Interviewer: A binder has to compensate for the water it strips from charged and polar groups while fitting against the greasy ones beside them. That is the problem on this loop-rich face of a blue (type 1) copper domain-containing protein from Alphaproteobacteria.

The target sequence is: MFLDRRTVTAMLVGLGFSGRAAWAQGKTVDVSMAQSPKMRFVPETVTVKAGDTVKWTNPHNISHTVTFDPSKAATAANAALPAGVEPFDSGAVEEEGTFSHTFTVKGTYKYVCAYHEAMGMVGTVIVT

The starting nanobody is: QVQLQESGGGLVQAGGSLTLSCAVSGLTFDFAMFGWFRQAPGKEREFVAAIRAFDGSTYYTDSVKGRFTISRDNAKNTVFLQMNSLKPEDTAVYYCAASRSNSSRYAARPERYNYWGQGTQVTVSS

Folding the sequences together gives this model.
């Protein structure tokens, strides 16, 4: 046996048990970009835990965005972010395209489709 | 009624420039994709350029990159094609086209466009 009582605990700690605690993968929650009965995010509101990922999918031939940026929204409150969160934006999510984002900071995130905000295409991610 | 009307065609010498305009009415300009296509005698209609009106994103066929610029003015409901360094092979009837399907994924495909202008002749002499 090559194990020594002085080094065994250090080897186990050195094997990154704390690093492997990050194996607790977050869940992925799906949001669809719908056209009927109107252009909207489905579901409009999702609740996730910190570490979860939201995946937006565009199955249709109208381009959309997922815009978490008050400066790019016609009404800044429609894209309001928790304090300390930097704005982000998918850009154009084309036909058959997707956008994913992993949420790490707790709070309420509002977002818009920058193209269709005036038509009510807005959404909410609540991170708990 | 959606209407597209091209103007600005004509005869020009090789190396010259032309600006085509497309006046658009009868659809929500900001939500559309606009394209320029051309058809030379005996050839199929081919894609030249497209623009998404909302964000101004542009797409070009390779043979016109660096020479042609598509643009739009949302306030005037007008699409433009600036054609520089014209060559005899640019000779064609140029068509403005519009689609309510503003995804760029298939913007080079003429069947994605629901509305077409009458065309304007561009002739480039050597």
């Amino acid at each position: 046996m090559f194990l020594d009582r002085r080094t065994v605990t250090a080897m186990l700690v050195g094997l990154g048990f704390s690093g492997r605690a990050a194996w607790a993968q977050g869940k992925t929650v799906d949001v669809s970009m719908a056209q009927s009965p109107k252009m909207r995010f489905v579901p409009e509101t999702v609740t996730v835990k910190a570490g979860d990922t939201v995946k937006w999918t565009n199955p249709h031939n109208i381009s959309h965005t997922v815009t978490f940026d008050p400066s790019k929204a016609a009404t800044a409150a429609n894209a309001a972010l928790p304090a300390g969160v930097e704005p982000f934006d998918s850009g154009a999510v084309e036909e058959e395209g997707t956008f994913s984002h992993t949420f790490t900071v707790k709070g309420t995130y509002k977002y818009v489709c920058a193209y269709h905000e005036a038509m009510g295409m807005v959404g909410t991610v609540i991170v708990t | 009624q959606v209407q597209l009307q091209e103007s600005g065609g004509g005869l020009v010498q090789a190396g010259g420039s032309l600006t085509l305009s497309c006046a658009v009415s009868g659809l929500t300009f900001d939500f559309a994709m606009f394209g320029w296509f051309r058809q030379a005698p005996g050839k199929e209609r081919e894609f030249v350029a497209a623009i998404r009106a909302f964000d101004g994103s542009t797409y070009y066929t390779d043979s016109v990159k660096g020479r042609f610029t598509i643009s739009r003015d949302n306030a005037k409901n007008t699409v433009f094609l600036q054609m520089n360094s014209l060559k005899p092979e640019d000779t064609a009837v140029y068509y403005c086209a519009a689609s309510r399907s503003n995804s760029s994924r298939y913007a080079a495909r003429p069947e994605r466009y629901n509305y077409w202008g009458q065309g304007t002749q561009v002739t480039v002499s050597s």

What can we know about this pair?

Designer: Every structure and binding outcome here is computed, with nothing measured. The starting nanobody, our first working design, has no reliable pose on the target. Mutations are always in the binder, numbered sequentially along the chain rather than by an antibody scheme.

Interviewer: The first trial changes phenylalanine 31 to alanine in CDR1, with serine 103 to glutamine and arginine 105 to histidine in CDR3. What happens?

Designer: Without a pose, the old residues have no known partners. Predicted binding is reduced, and the variant cannot be placed reliably either. Comparisons between two such uncertain models deserve caution.

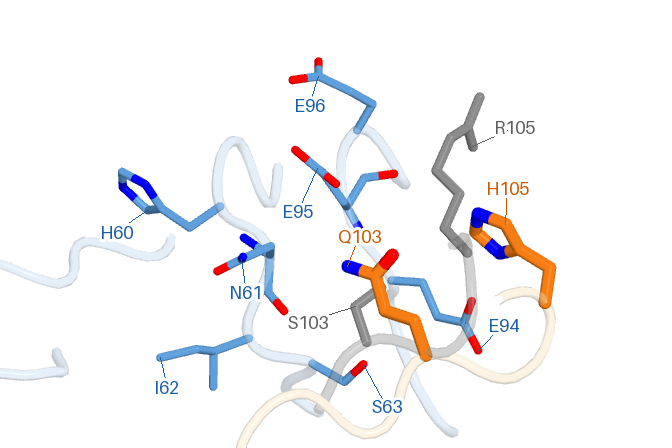
Serine 103 to glutamine and arginine 105 to histidine near target Asn61, Glu94, Glu95 and Glu96, with old side chains gray, new ones orange and target residues blue. Each close-up shows one of several predicted models, with close polar atoms joined by dashes; only those that persist from model to model count as bonds in the text.

Interviewer: What about phenylalanine 54 to tryptophan in CDR2, plus serine 101 to asparagine and tyrosine 106 to glutamate in CDR3?

Designer: Their original contacts are unknown. The combination is a poorer predicted binder, with no settled pose to show which mutation matters.

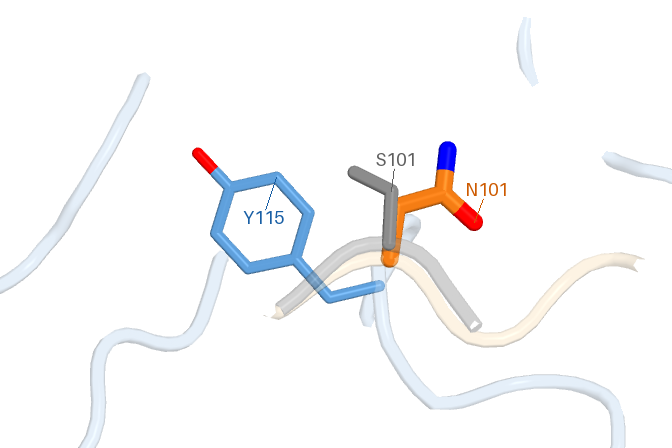
Serine 101 to asparagine, overlaid near target Tyr115.

Interviewer: And serine 101 to tyrosine, asparagine 102 to glycine and arginine 105 to valine?

Designer: None has an established partner. Together the mutations are predicted to diminish binding. They alter CDR3's bulk, flexibility and charge at once, so the cause stays open.

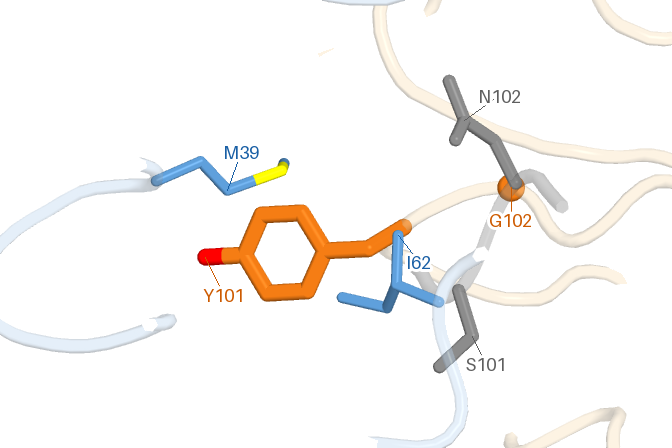
Serine 101 to tyrosine and asparagine 102 to glycine, overlaid near target Met39 and Ile62.

Interviewer: Suppose we change only asparagine 102 to tyrosine?

Designer: The asparagine has no assignable contacts, and predicted binding is reduced. The added ring brings no dependable pose.

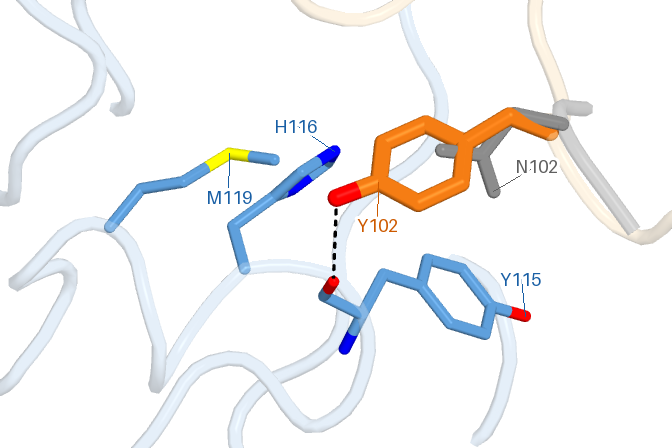
Asparagine 102 to tyrosine, overlaid near target Tyr115, His116 and Met119.

Interviewer: How does aspartate 55 to tyrosine fare in CDR2?

Designer: What the aspartate touches is uncertain. Trading its charge for a ring gives a poorer predicted binder, with no trustworthy contacts to explain why.

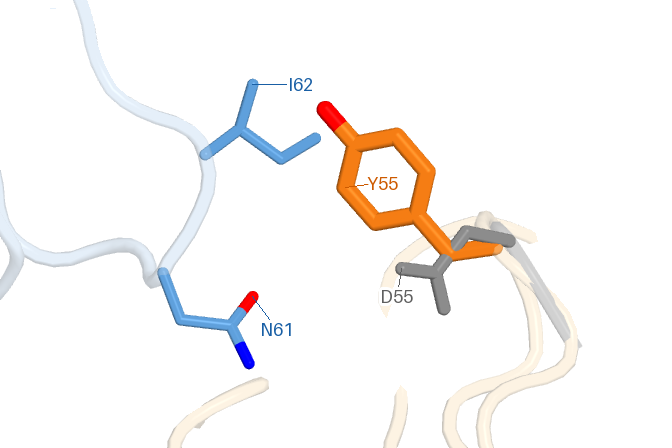
Aspartate 55 to tyrosine, overlaid near target Asn61 and Ile62.

Interviewer: Next come arginine 100 to leucine, serine 103 to arginine and arginine 105 to lysine, all in CDR3.

Designer: The old side chains cannot be placed against the target. This set, which shifts a positive charge along the loop, is predicted to diminish binding and leaves the pose unresolved.

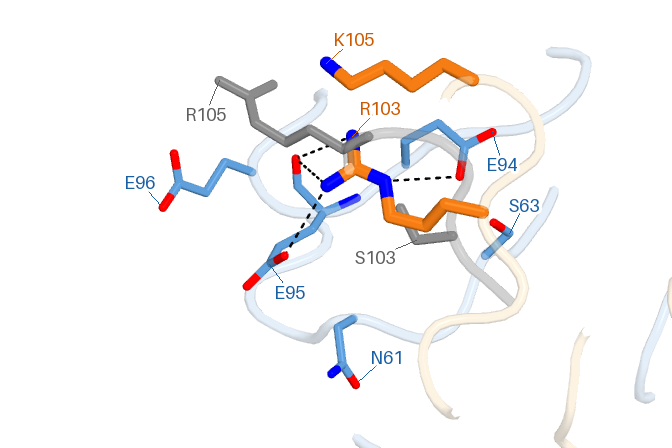
Serine 103 to arginine and arginine 105 to lysine near target Asn61, Ser63, Glu94, Glu95 and Glu96.

Interviewer: What of serine 101 to glutamate, serine 103 to aspartate and arginine 105 to leucine?

Designer: Again the starting contacts are unknown, and predicted binding is reduced. A more negative CDR3 could be repelled by acidic target residues, but with no credible pose that is conjecture.

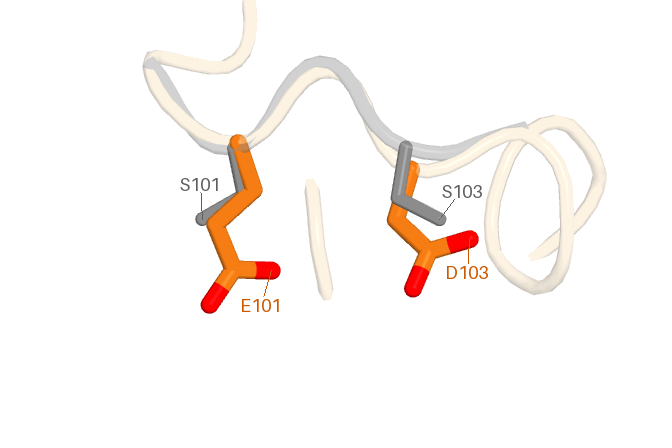
Serine 101 to glutamate and serine 103 to aspartate, overlaid, with no target residue close enough to draw.

Interviewer: Back in CDR2, what does aspartate 55 to glycine do?

Designer: It removes a side chain with no defined partner, and is predicted to diminish binding. Neither a larger nor a smaller residue is favored here, though both models are uncertain.

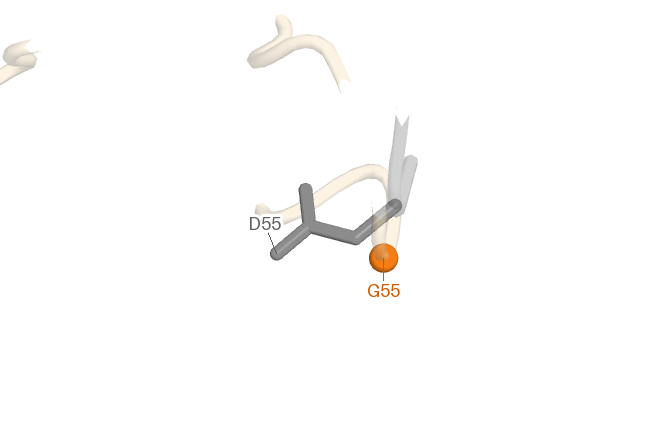
Aspartate 55 to glycine, overlaid, with no target residue close enough to draw.

Interviewer: And arginine 112 to isoleucine in CDR3?

Designer: This arginine's role is not visible in the starting model. The variant is a poorer predicted binder, also without a firm placement.

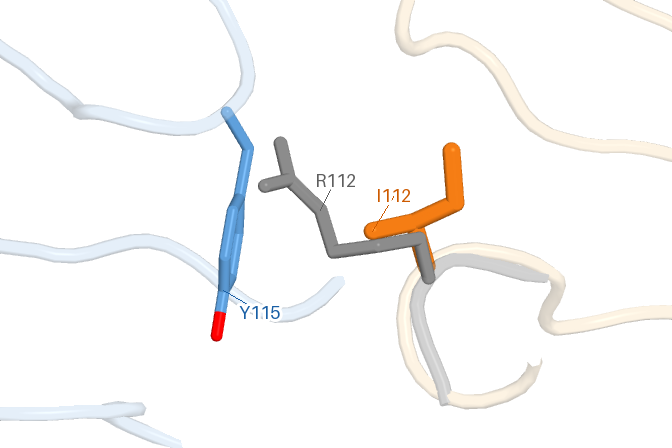
Arginine 112 to isoleucine, overlaid near target Tyr115.

Interviewer: How about arginine 52 to tyrosine in CDR2?

Designer: Its contacts are likewise unassigned. Predicted binding is reduced. The lost charge may matter, but no reliable pose emerges to support that.

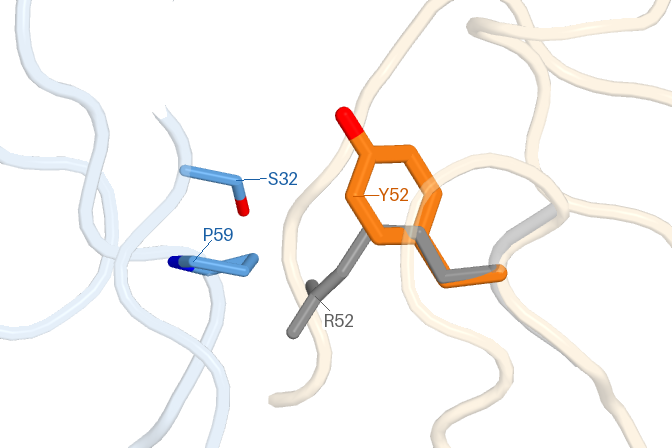
Arginine 52 to tyrosine, overlaid near target Ser32 and Pro59.

Interviewer: What happens with phenylalanine 31 to valine alone?

Designer: The ring has no established partner, and shrinking it is predicted to diminish binding. Valine offers less surface for packing, although this model is too uncertain to show a lost contact.

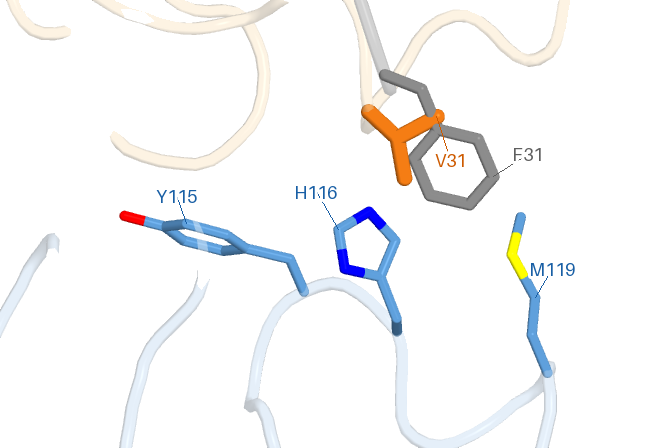
Phenylalanine 31 to valine near target Tyr115, His116 and Met119.

Interviewer: Now take phenylalanine 54 to isoleucine, arginine 100 to lysine and proline 110 to glutamate.

Designer: The old residues have no known contacts. Predicted binding is improved, and this becomes the working design. A pose now emerges: binder Ile54 rests against target Tyr115, binder Lys100 grazes target Ile62, and binder Glu110 makes no consistent contact. Isoleucine's branched hydrocarbon may suit the tyrosine ring, while replacing proline could let CDR3 rearrange. Because the mutations arrive together, none can take individual credit.

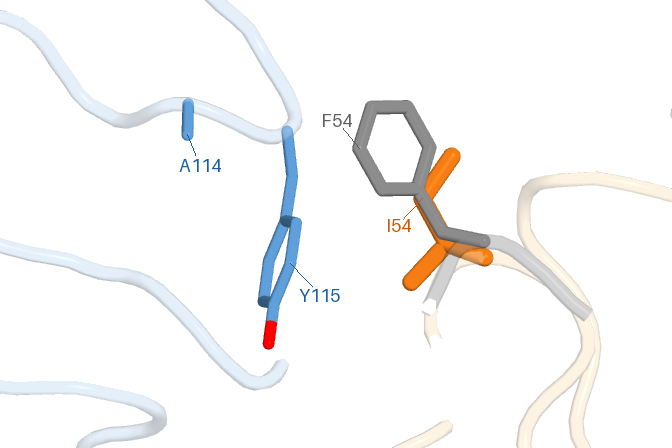
Phenylalanine 54 to isoleucine near target Ala114 and Tyr115.

Interviewer: On that background, what does arginine 105 to lysine do?

Designer: The arginine lies against target Glu95 and Glu96, forming a salt bridge with Glu96. The swap is predicted to boost binding and joins the working design. Lysine keeps the salt bridge and the packing on Glu95, but no longer packs against Glu96. Its smaller charged tip may fit more easily, though the contacts don't explain the gain. The same mutation appeared in an earlier unfavorable trio, so its benefit may depend on its neighbors.

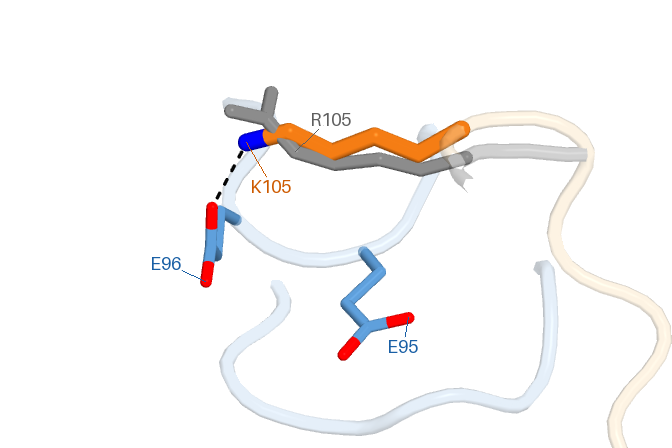
Arginine 105 to lysine near target Glu95 and Glu96.

Interviewer: And arginine 112 to proline?

Designer: Here the arginine forms a salt bridge with target Glu95. The variant is a far poorer predicted binder and loses its reliable pose, so the working design keeps arginine. Both proline and the earlier isoleucine remove the positive charge, suggesting that this pairing matters. Proline may also distort the loop.

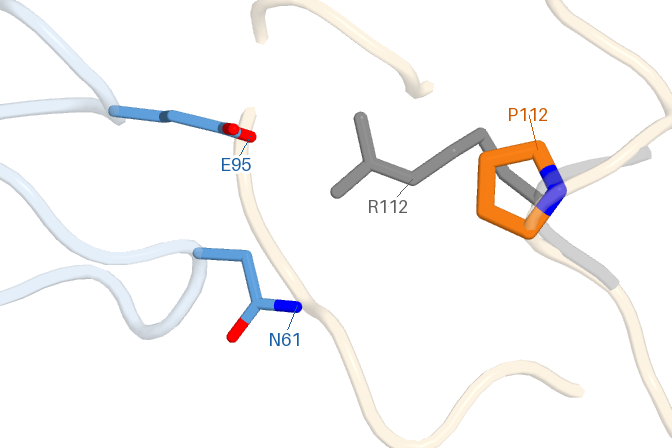
Arginine 112 to proline, overlaid near target Asn61 and Glu95.

Interviewer: What about serine 101 to glycine?

Designer: The serine packs against target Asn61 and hydrogen-bonds to it. Predicted binding is improved, and the mutation is kept. Glycine only brushes target Asn61 and Ile62, but its neighbors adjust. The backbone of binder Ser103 now hydrogen-bonds to the side chain of Asn61 instead of its backbone. Binder Tyr106 gains a hydrogen bond to target Glu96, while binder Lys105 stops packing on Glu95. Glycine's small size and flexibility probably let the loop settle differently. Larger residues here appeared only in unfavorable combinations, which fits that idea without proving it.

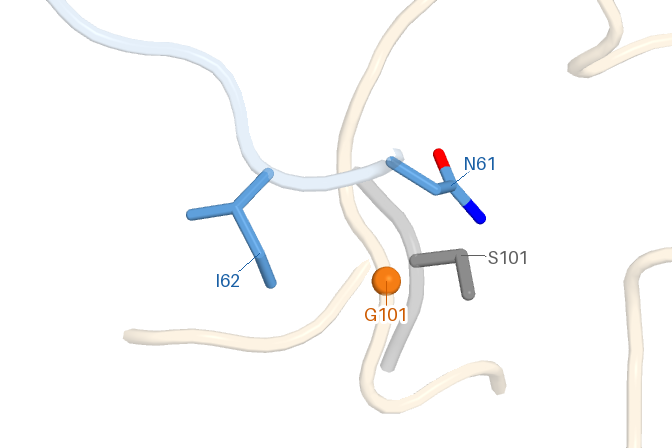
Serine 101 to glycine near target Asn61 and Ile62.

Interviewer: Which design comes out best overall?

Designer: The one carrying Ile54, Lys100, Gly101, Lys105 and Glu110. It is a far better predicted binder than the start, with moderate confidence in its interface.

Its sequence is: QVQLQESGGGLVQAGGSLTLSCAVSGLTFDFAMFGWFRQAPGKEREFVAAIRAIDGSTYYTDSVKGRFTISRDNAKNTVFLQMNSLKPEDTAVYYCAASKGNSSKYAAREERYNYWGQGTQVTVSS

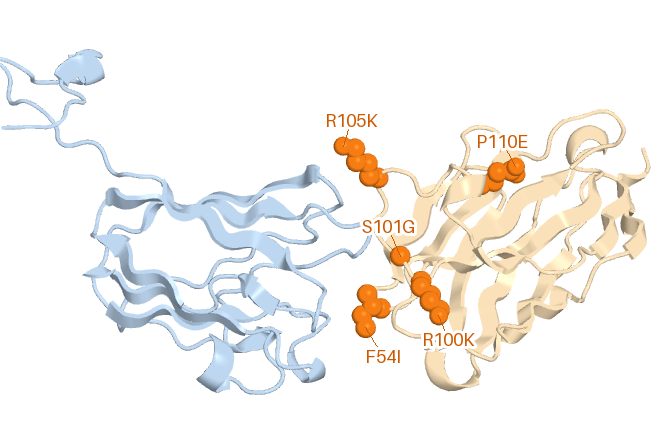
The whole final complex, with the target pale blue, the binder pale orange and side chains that differ from the start as orange spheres.

Interviewer: So what does this target want from a binder?

Designer: The predictions favor positive charges facing its acidic stretch: binder Arg52, Arg112 and Lys105 pair with target Glu94, Glu95 and Glu96, respectively. Small polar residues fill in between. Binder Asn102 hydrogen-bonds to the backbone of target Asn61 and Ser63, binder Ser103 and Ser104 bond to Glu94, and binder Tyr106 packs on Glu95 while bonding to Glu96.

Nearby, the models favor hydrophobic packing, with binder Phe31 against target His116 and Met119, and binder Ile54 against target Tyr115, which also hydrogen-bonds to binder Asp55. Glycine suits binder position 101.

The clearest thing to avoid is replacing binder Arg112, especially with proline. More tentatively, since those variants lack reliable poses, the predictions argue against shrinking Phe31, replacing Arg52 or Asp55, putting a ring at 102, or adding acids at 101 and 103 while removing the charge at 105.